Biochemist: The target is a peptidase C39-like domain-containing protein from Hyphomicrobiales, possibly just one domain of it, and the binder is a nanobody.

Target: MKVEFQGGLDGLCGMYALVNAFMLFGHTDGEKVLREACRALSQSRWPEVLTEGTTFGDMQRMAKRCKEKLHTKNMEIRYPFKKNVPGTNKQYWERFDEIFSDEDAVCAIIGIWEPAAHWIIAVHYDGHMLFVDSTAGRPVSRKRRSSLYAGKRKARPTQWLIDPQELIVFYQV

Starting nanobody: QVQLVESGGGLVQVGGSLRLSCVVSGSNFSRYFVGWYRQAPGKRREMVADISPIGGTYYAGSVKGRFTISRDNAKKTSYLQMNNVKPEDTGVYYCRLTGRSSYWGQGTQVTVSS

Computed backbone of the complex, before any changes:
Amino acid sequence: MKVEFQGGLDGLCGMYALVNAFMLFGHTDGEKVLREACRALSQSRWPEVLTEGTTFGDMQRMAKRCKEKLHTKNMEIRYPFKKNVPGTNKQYWERFDEIFSDEDAVCAIIGIWEPAAHWIIAVHYDGHMLFVDSTAGRPVSRKRRSSLYAGKRKARPTQWLIDPQELIVFYQV
Amino acid sequence: QVQLVESGGGLVQVGGSLRLSCVVSGSNFSRYFVGWYRQAPGKRREMVADISPIGGTYYAGSVKGRFTISRDNAKKTSYLQMNNVKPEDTGVYYCRLTGRSSYWGQGTQVTVSS
Repeated sequence: MKVEFQGGLDGLCGMYALVNAFMLFGHTDGEKVLREACRALSQSRWPEVLTEGTTFGDMQRMAKRCKEKLHTKNMEIRYPFKKNVPGTNKQYWERFDEIFSDEDAVCAIIGIWEPAAHWIIAVHYDGHMLFVDSTAGRPVSRKRRSSLYAGKRKARPTQWLIDPQELIVFYQV
Repeated sequence: QVQLVESGGGLVQVGGSLRLSCVVSGSNFSRYFVGWYRQAPGKRREMVADISPIGGTYYAGSVKGRFTISRDNAKKTSYLQMNNVKPEDTGVYYCRLTGRSSYWGQGTQVTVSS
């Protein structure tokens, strides 16, 4: 049975995105990954997580714990925009492309502000990056870059607004 | 080097079922989309179904509800379950891996007889 929450696409979407990233690094038991992610968060966080989803800080704590407790030695996790946030949509995508020009950059998790707080995963597809929204219990949505906006202006109704700081990149080591 | 080997093709009666397999070697299979395509004589190769690295599926309208794609990352294998087959399903079926690069198998023939 899968849990859905009001106020967002899925209160657990960040955890599912993280599970999917770890599965790309050789894990075969998604429930085991999910349990470790849950253990990374203090009891006091759970009411907000279940009702509003995980914060960028939550995601960082979960990713760190999962890598350590699941002994994922072939993975390195980086937060390229945590300190140096791109100022424009153009700058965001230029730096994103530079990151994924590295053969060792496997996938990324991206934070969404609008239309609702959400997390999606970017994976390689035919020379491009494809943005996959795999919310449990819903058809898989695949978004191209043109549907996403990382600038300071409001996103158009057909676009999702990226929080440009919220980029988690998973590298093969 | 990446190799894809399709199997399970053959002769099947209208309304019958057939299961195709695509076994992959030489890649990090779990990171790829797996697609099944088919080509009838004199026609363009068309996508039938695909499955993302994280399990989400997509089907062409002509096969939706009749075909099911799946993957087993531990065995580096994708399956295409073809149910209630029709004469128009006849053709050569190819699997394709799509990620940073794309790779094709050599194909397996499916013939639907009346």

Where is the site?

Structural biologist: It spans the target's helix carrying N20 and L24, strand residues such as V123, Y125 and R142, and loops around E103 and D126. Numbering is sequential along each chain, with no antibody scheme. Every structure and outcome here is a computed prediction, not a laboratory measurement.

Biochemist: The first candidate is I54->L/G56->A, in CDR2. I54 rests against the target's N20 and V132, while G56 grazes V140 and R142. Does predicted binding go down?

Structural biologist: Yes, sharply, and no reliable pose emerges. The spot may need isoleucine's shape, or the loop may need glycine's flexibility.

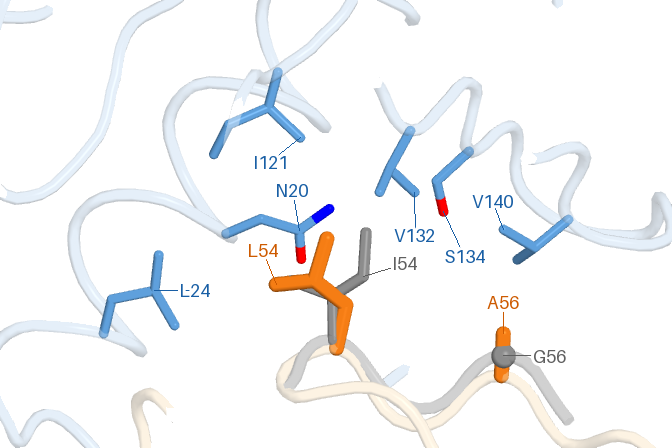
I54->L/G56->A near the target's N20, V132 and V140, with old side chains gray, new ones orange and target residues blue. Throughout, dashed lines are the polar contacts of just the one model drawn; the text follows the consensus of the predictions, so the two can differ.

Biochemist: Does I54->N/G56->S, putting polar residues at those same contacts, give a firmer predicted hold?

Structural biologist: No, a much looser one, again without a trustworthy pose. Asparagine is a poor partner for the target's V132, but both candidates also remove the glycine, so either position could be responsible. We keep the starting sequence.

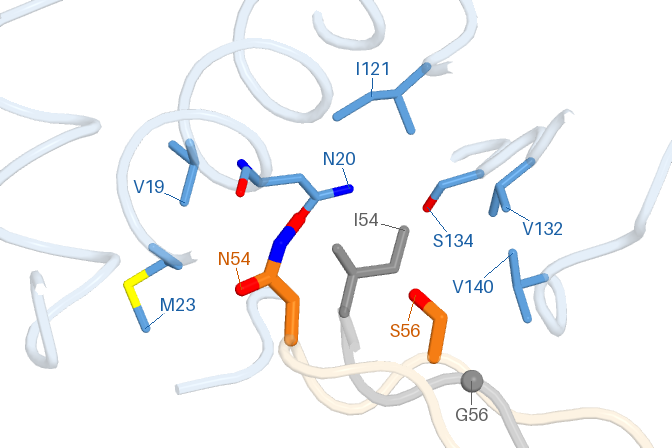
I54->N/G56->S with the target's N20, I121, V132 and V140.

Biochemist: In CDR3, T98 lies against the target's Y125 and D126. Is T98->N likely to make the binder stickier?

Structural biologist: Yes, likely stickier, and it becomes the working design. N98 keeps both contacts and hydrogen-bonds to the D126 backbone. The binder's G99 gains a backbone bond with the target's G127, although its S102 lets go of D126. A polar side chain without threonine's branch next to the backbone may fit this loop better.

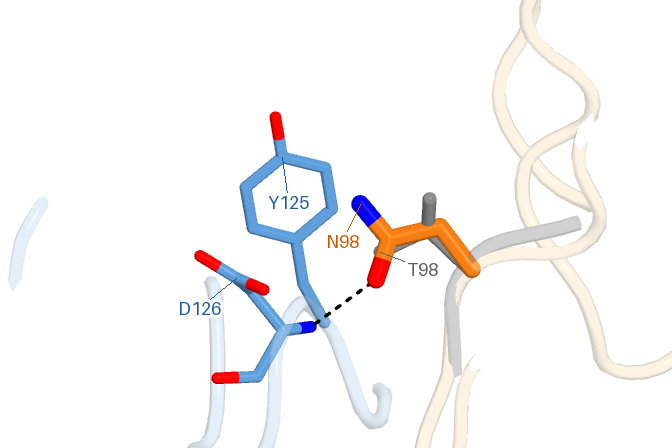
T98->N beside the target's Y125 and D126.

Biochemist: R31 in CDR1 leans on the target's L24 and V106, and hydrogen-bonds to Q172 and the L24 backbone. Is R31->K predicted to strengthen or weaken binding?

Structural biologist: To weaken it. Lysine only brushes L24, and new contact between the binder's P53 and L24 does not compensate. The charge is unchanged, so arginine's broad, flat tip probably matters for reaching across this patch.

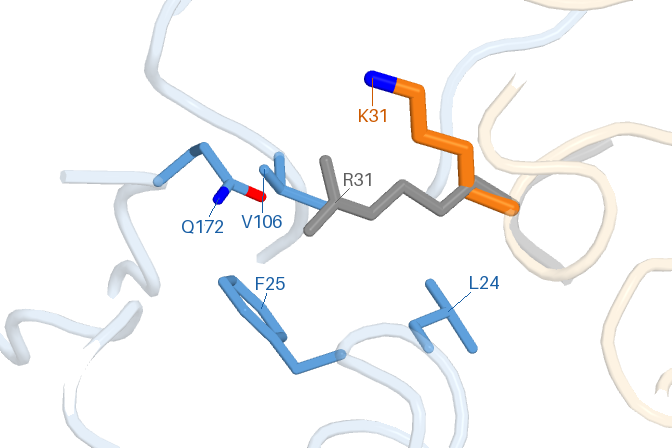
R31->K with the target's L24, F25, V106 and Q172.

Biochemist: Take R31->K/N98->T, changing that arginine along with the asparagine bonded to the target's D126 backbone. Does modelled binding drop?

Structural biologist: Yes, steeply, with no dependable pose. Each residue is already the less favored choice in a single comparison, so the penalties plausibly accumulate.

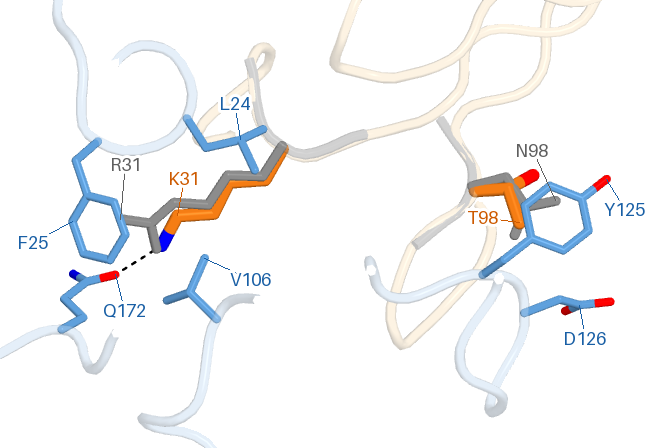
R31->K/N98->T with the target's L24, V106, Y125 and D126.

Biochemist: S30 in CDR1 skims the target's M23 and L24, and R96 in CDR3 forms a salt bridge with D126. Is the target expected to be held more firmly with S30->K/R96->D?

Structural biologist: No, far less firmly, and the pose is uncertain. Aspartate would replace attraction to D126 with repulsion. That is the natural suspect, though the lysine could contribute.

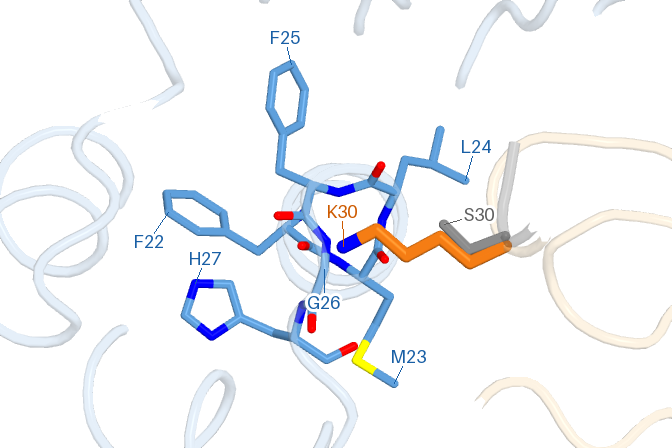
S30->K overlaid on the earlier design's pose, near the target's M23, L24 and F25.

Biochemist: D50 in CDR2 makes a salt bridge with the target's R142, and G99 in CDR3 pairs its backbone with D126 and G127. Is D50->Y/G99->S likely to be stickier?

Structural biologist: No, likely much less sticky, with no convincing pose. Tyrosine cannot balance the charge of R142, and serine may restrict a backbone that needs glycine. I cannot separate those effects.

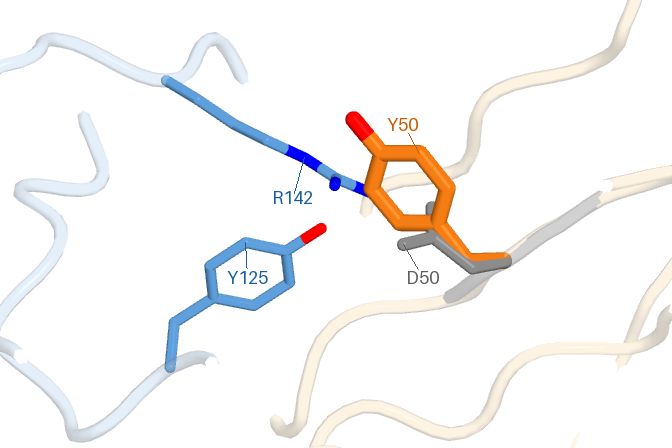
D50->Y overlaid on the earlier design's pose, beside the target's Y125 and R142.

Biochemist: Next is N28->T/R31->F in CDR1. N28 hardly reaches the target's L24, while R31 has its contacts with L24, V106 and Q172. Stronger or weaker in the prediction?

Structural biologist: Stronger, and this is now the working design. F31 gives up the hydrogen bonds but nestles against the target's L24, F25 and V106, and the binder's P53 also meets L24. An aromatic ring seems to suit this hydrophobic patch. T28 makes no lasting contact, though it could help indirectly.

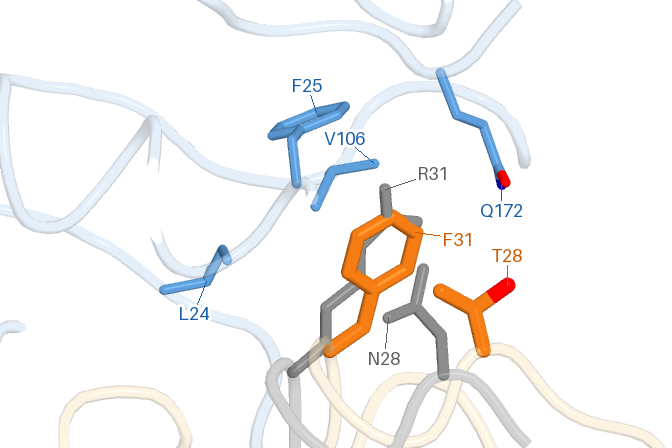
N28->T/R31->F with the target's L24, F25, V106 and Q172.

Biochemist: F31->L/D50->I replaces that ring and the aspartate paired with the target's R142. Does predicted binding fall?

Structural biologist: Yes, a long way, and no pose is reliable. Leucine offers less surface, and isoleucine would leave R142 without its counter-charge. Both could matter.

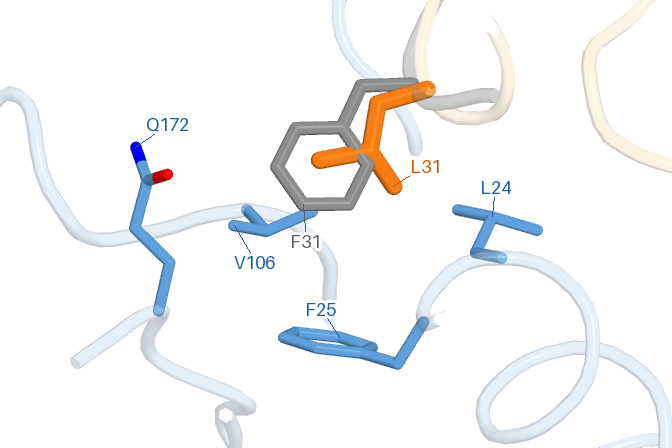
F31->L overlaid on the earlier design's pose, with the target's L24, F25 and V106.

Biochemist: What about F31->L/F33->Y? Beyond F31's patch, F33 in CDR1 sits against the target's V123, Y125, L130 and R142. Is the modelled grip firmer?

Structural biologist: No, much weaker. L31 reaches only L24, and Y33 keeps only Y125 and L130. The binder's I54 also loses V132, and its R100 loses a bond to the target's F100 backbone. The smaller leucine and the added hydroxyl may both spoil the hydrophobic fit.

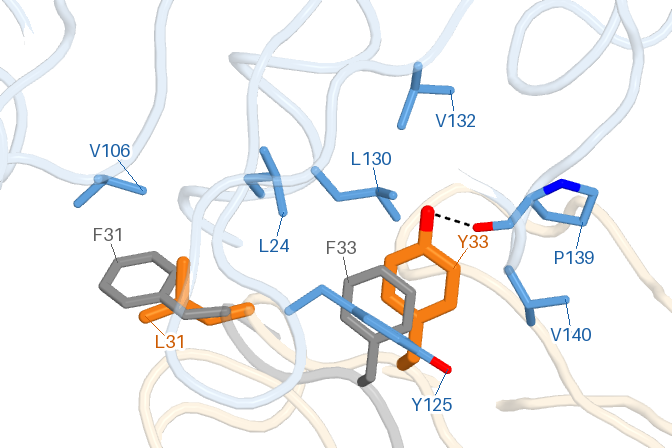
F31->L/F33->Y with the target's L24, V106, Y125 and L130.

Biochemist: N98 touches the target's Y125 and D126 and bonds to the latter's backbone. Is N98->S likely to be stickier?

Structural biologist: No, likely about unchanged, so N98 stays. Serine keeps only Y125, while the binder's S102 regains its bond to D126. Asparagine's hydrogen bond therefore looks dispensable. Both residues lack threonine's branch, but the contacts alone do not explain the tie.

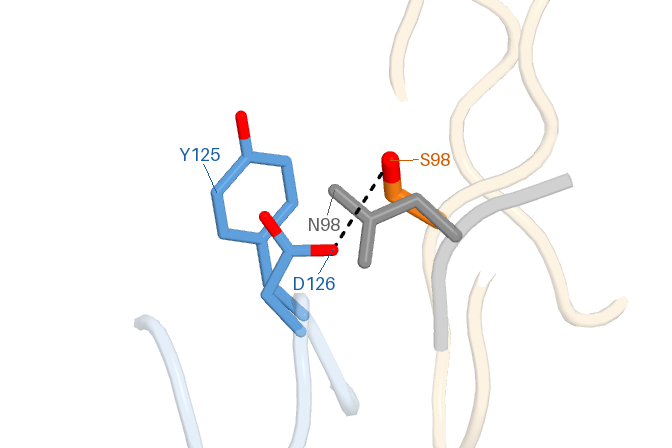
N98->S beside the target's Y125 and D126.

Biochemist: F31->Y/R96->P alters the ring on the target's L24, F25 and V106, and the arginine paired with D126. Which way does predicted binding move?

Structural biologist: It weakens greatly. Y31 retains L24 and V106 and hydrogen-bonds to Q172, but loses F25. P96 has no stable target contact. The missing salt bridge and proline's backbone constraint could explain much of this, so tyrosine's own effect is unclear.

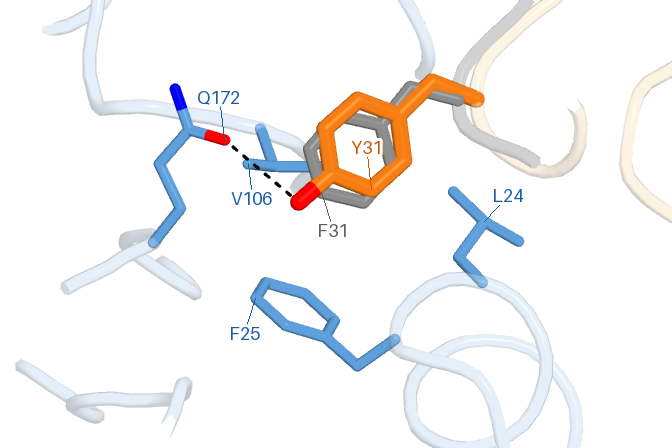
F31->Y with the target's L24, F25, V106 and Q172.

Biochemist: F31->L/N98->T changes the same ring and the asparagine against the target's Y125 and D126. Does computed binding go down?

Structural biologist: Yes, it does. L31 again touches only L24, and T98 keeps its neighbors without the backbone bond. New hydrogen bonds from the binder's R100 to the E103 backbone and from S102 to D126 do not make up for it. Threonine is already disfavored, so leucine's share is uncertain.

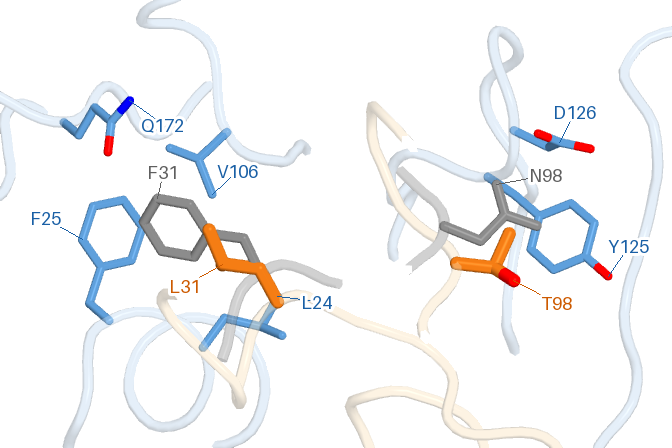
F31->L/N98->T with the target's L24, V106, Y125 and D126.

Biochemist: In CDR3, G99 pairs with the backbone of the target's D126 and G127. R100 touches E103 and H124, and hydrogen-bonds to H124 and the backbones of the target's F100, D102 and A105. Does G99->R/R100->K bind more firmly in the model?

Structural biologist: No, far less firmly. Yet R99 keeps the backbone pairing and reaches A105 and H124, while K100 bonds to F100, D102 and G127 and forms a salt bridge with E103. These contacts do not explain the drop. Losing glycine may strain the loop, or lysine may be a poor substitute for arginine's multipronged tip.

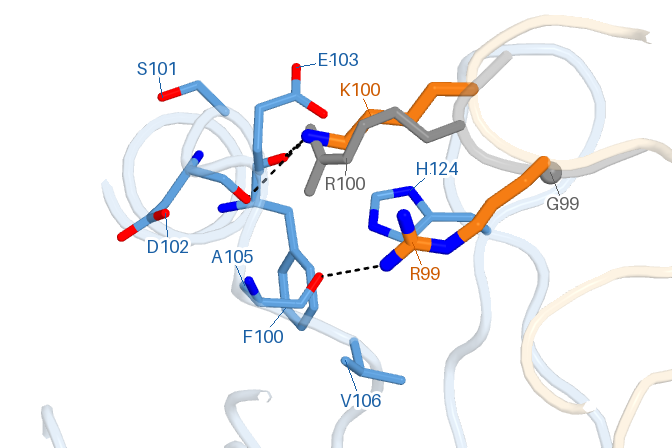
G99->R/R100->K with the target's F100, D102, E103, A105 and H124.

Biochemist: Is F31->R/N98->S, replacing the ring on the target's L24, F25 and V106 and the asparagine at Y125 and D126, likely to be stickier?

Structural biologist: No, likely less sticky. R31 recovers its earlier contacts but misses F25, and the binder's S30 and P53 lose a hydrogen bond and a packing contact with L24, respectively. S98 and S102 both bond to D126. Since serine alone is about neutral, losing phenylalanine is the likelier cause.

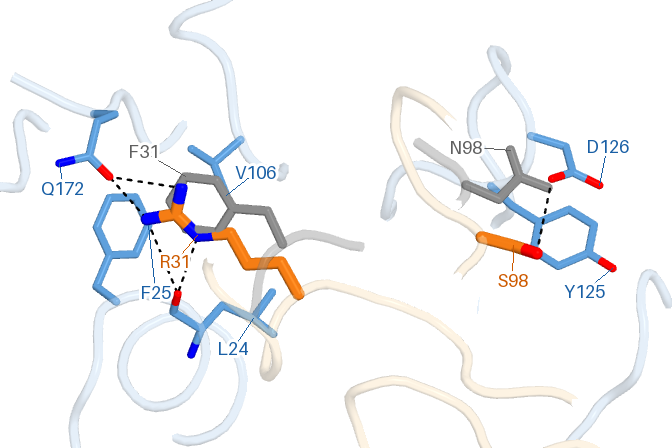
F31->R/N98->S with the target's L24, F25, Y125 and D126.

Biochemist: In the working design, S30 hydrogen-bonds to the target's L24 backbone, and Y58 in CDR2 just grazes R142. Is S30->P/Y58->S predicted to strengthen or weaken binding?

Structural biologist: To strengthen it, so both mutations join the working design. P30 only brushes L24, and S58 only brushes R142, but the binder's I54 now also contacts L24, I121 and S134. A stiffer CDR1 or less bulk at position 58 may let the loops settle closer. Neither mutation is tested alone.

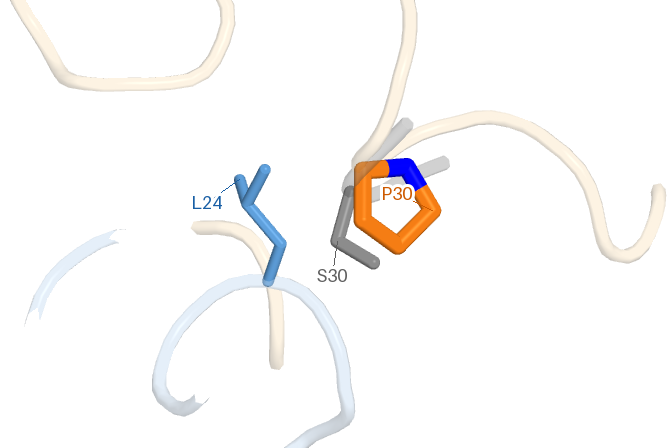
S30->P beside the target's L24.

Biochemist: S52 in CDR2 scarcely touches the target's R142, and G99 has its backbone pairing with D126 and G127. Does S52->Y/G99->H lower predicted binding?

Structural biologist: Yes, considerably. Y52 reaches V132 and V140 and hydrogen-bonds to R142, while H99 keeps the pairing and adds H124. However, the binder's F31 loses F25, F33 loses R142, and P53 loses V123. The added bulk may displace established contacts.

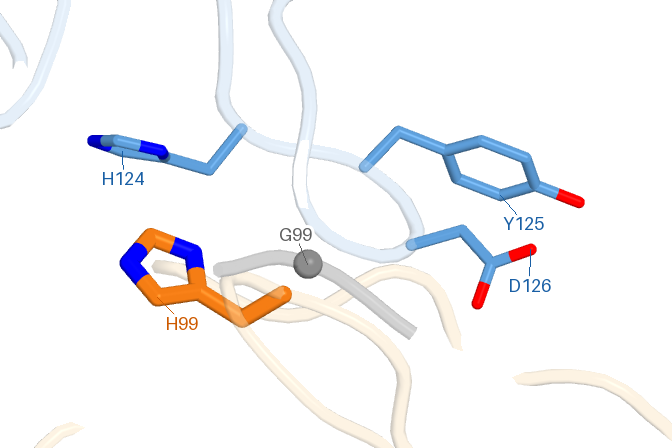
G99->H with the target's H124, Y125 and D126.

Biochemist: S27 in CDR1 lightly touches the target's Q172, as S52 does R142. Is the predicted hold firmer with S27->R/S52->R?

Structural biologist: No, far looser. R27 gains a salt bridge with the target's D104 and a hydrogen bond to Q172, but R52 puts positive charge beside R142. The binder's D50 and F33 both lose R142, and I54 loses V132. Repulsion and crowding probably outweigh the gains.

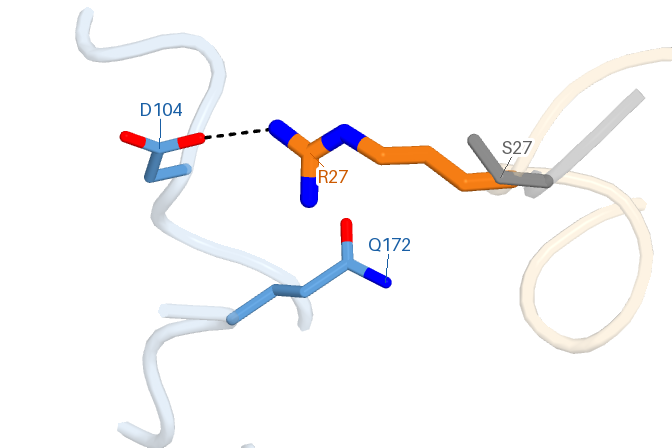
S27->R with the target's D104 and Q172.

Biochemist: Which design comes out best overall?

Structural biologist: The one carrying N28->T/S30->P/R31->F/Y58->S/T98->N. It is predicted to bind far better than the start, with a confidently modelled interface.

Final nanobody: QVQLVESGGGLVQVGGSLRLSCVVSGSTFPFYFVGWYRQAPGKRREMVADISPIGGTSYAGSVKGRFTISRDNAKKTSYLQMNNVKPEDTGVYYCRLNGRSSYWGQGTQVTVSS

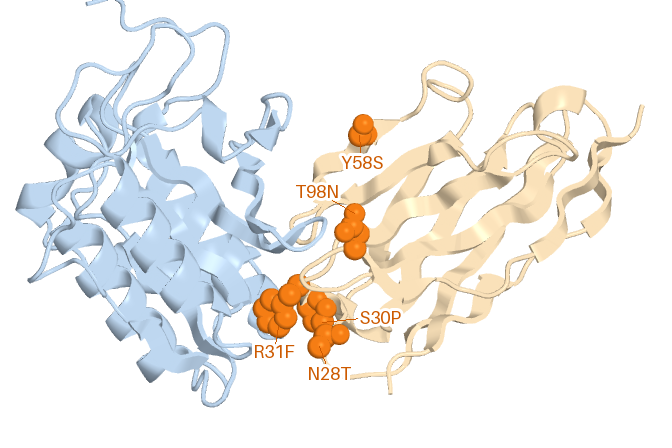
The final complex, with the target pale blue, the binder pale orange and side chains that differ from the start as orange spheres.

Biochemist: So what does this target want from a binder?

Structural biologist: The predictions favor hydrophobic packing flanked by matched charges. On the binder, that means F31 against the target's L24, F25 and V106, F33 against V123, Y125 and L130, and P53 and I54 covering the stretch from L24 to V132. An acidic D50 meets the target's R142, and a basic R96 meets D126.

In CDR3, they favor asparagine or serine at 98, glycine at 99 for a backbone lying along the target's D126 and G127, and arginine at 100 to engage the backbone around D102 and A105. Proline at 30 with serine at 58 is favored as a pair.

They disfavor lysine at 31, threonine at 98, and candidates that break either salt bridge, replace G56 or G99, or put bulk or positive charge at 52. Apart from the first two, those warnings rest on paired mutations, so the blame on any one residue is tentative. Extra contacts do not appear to help when they cost the ones that already carry the interface.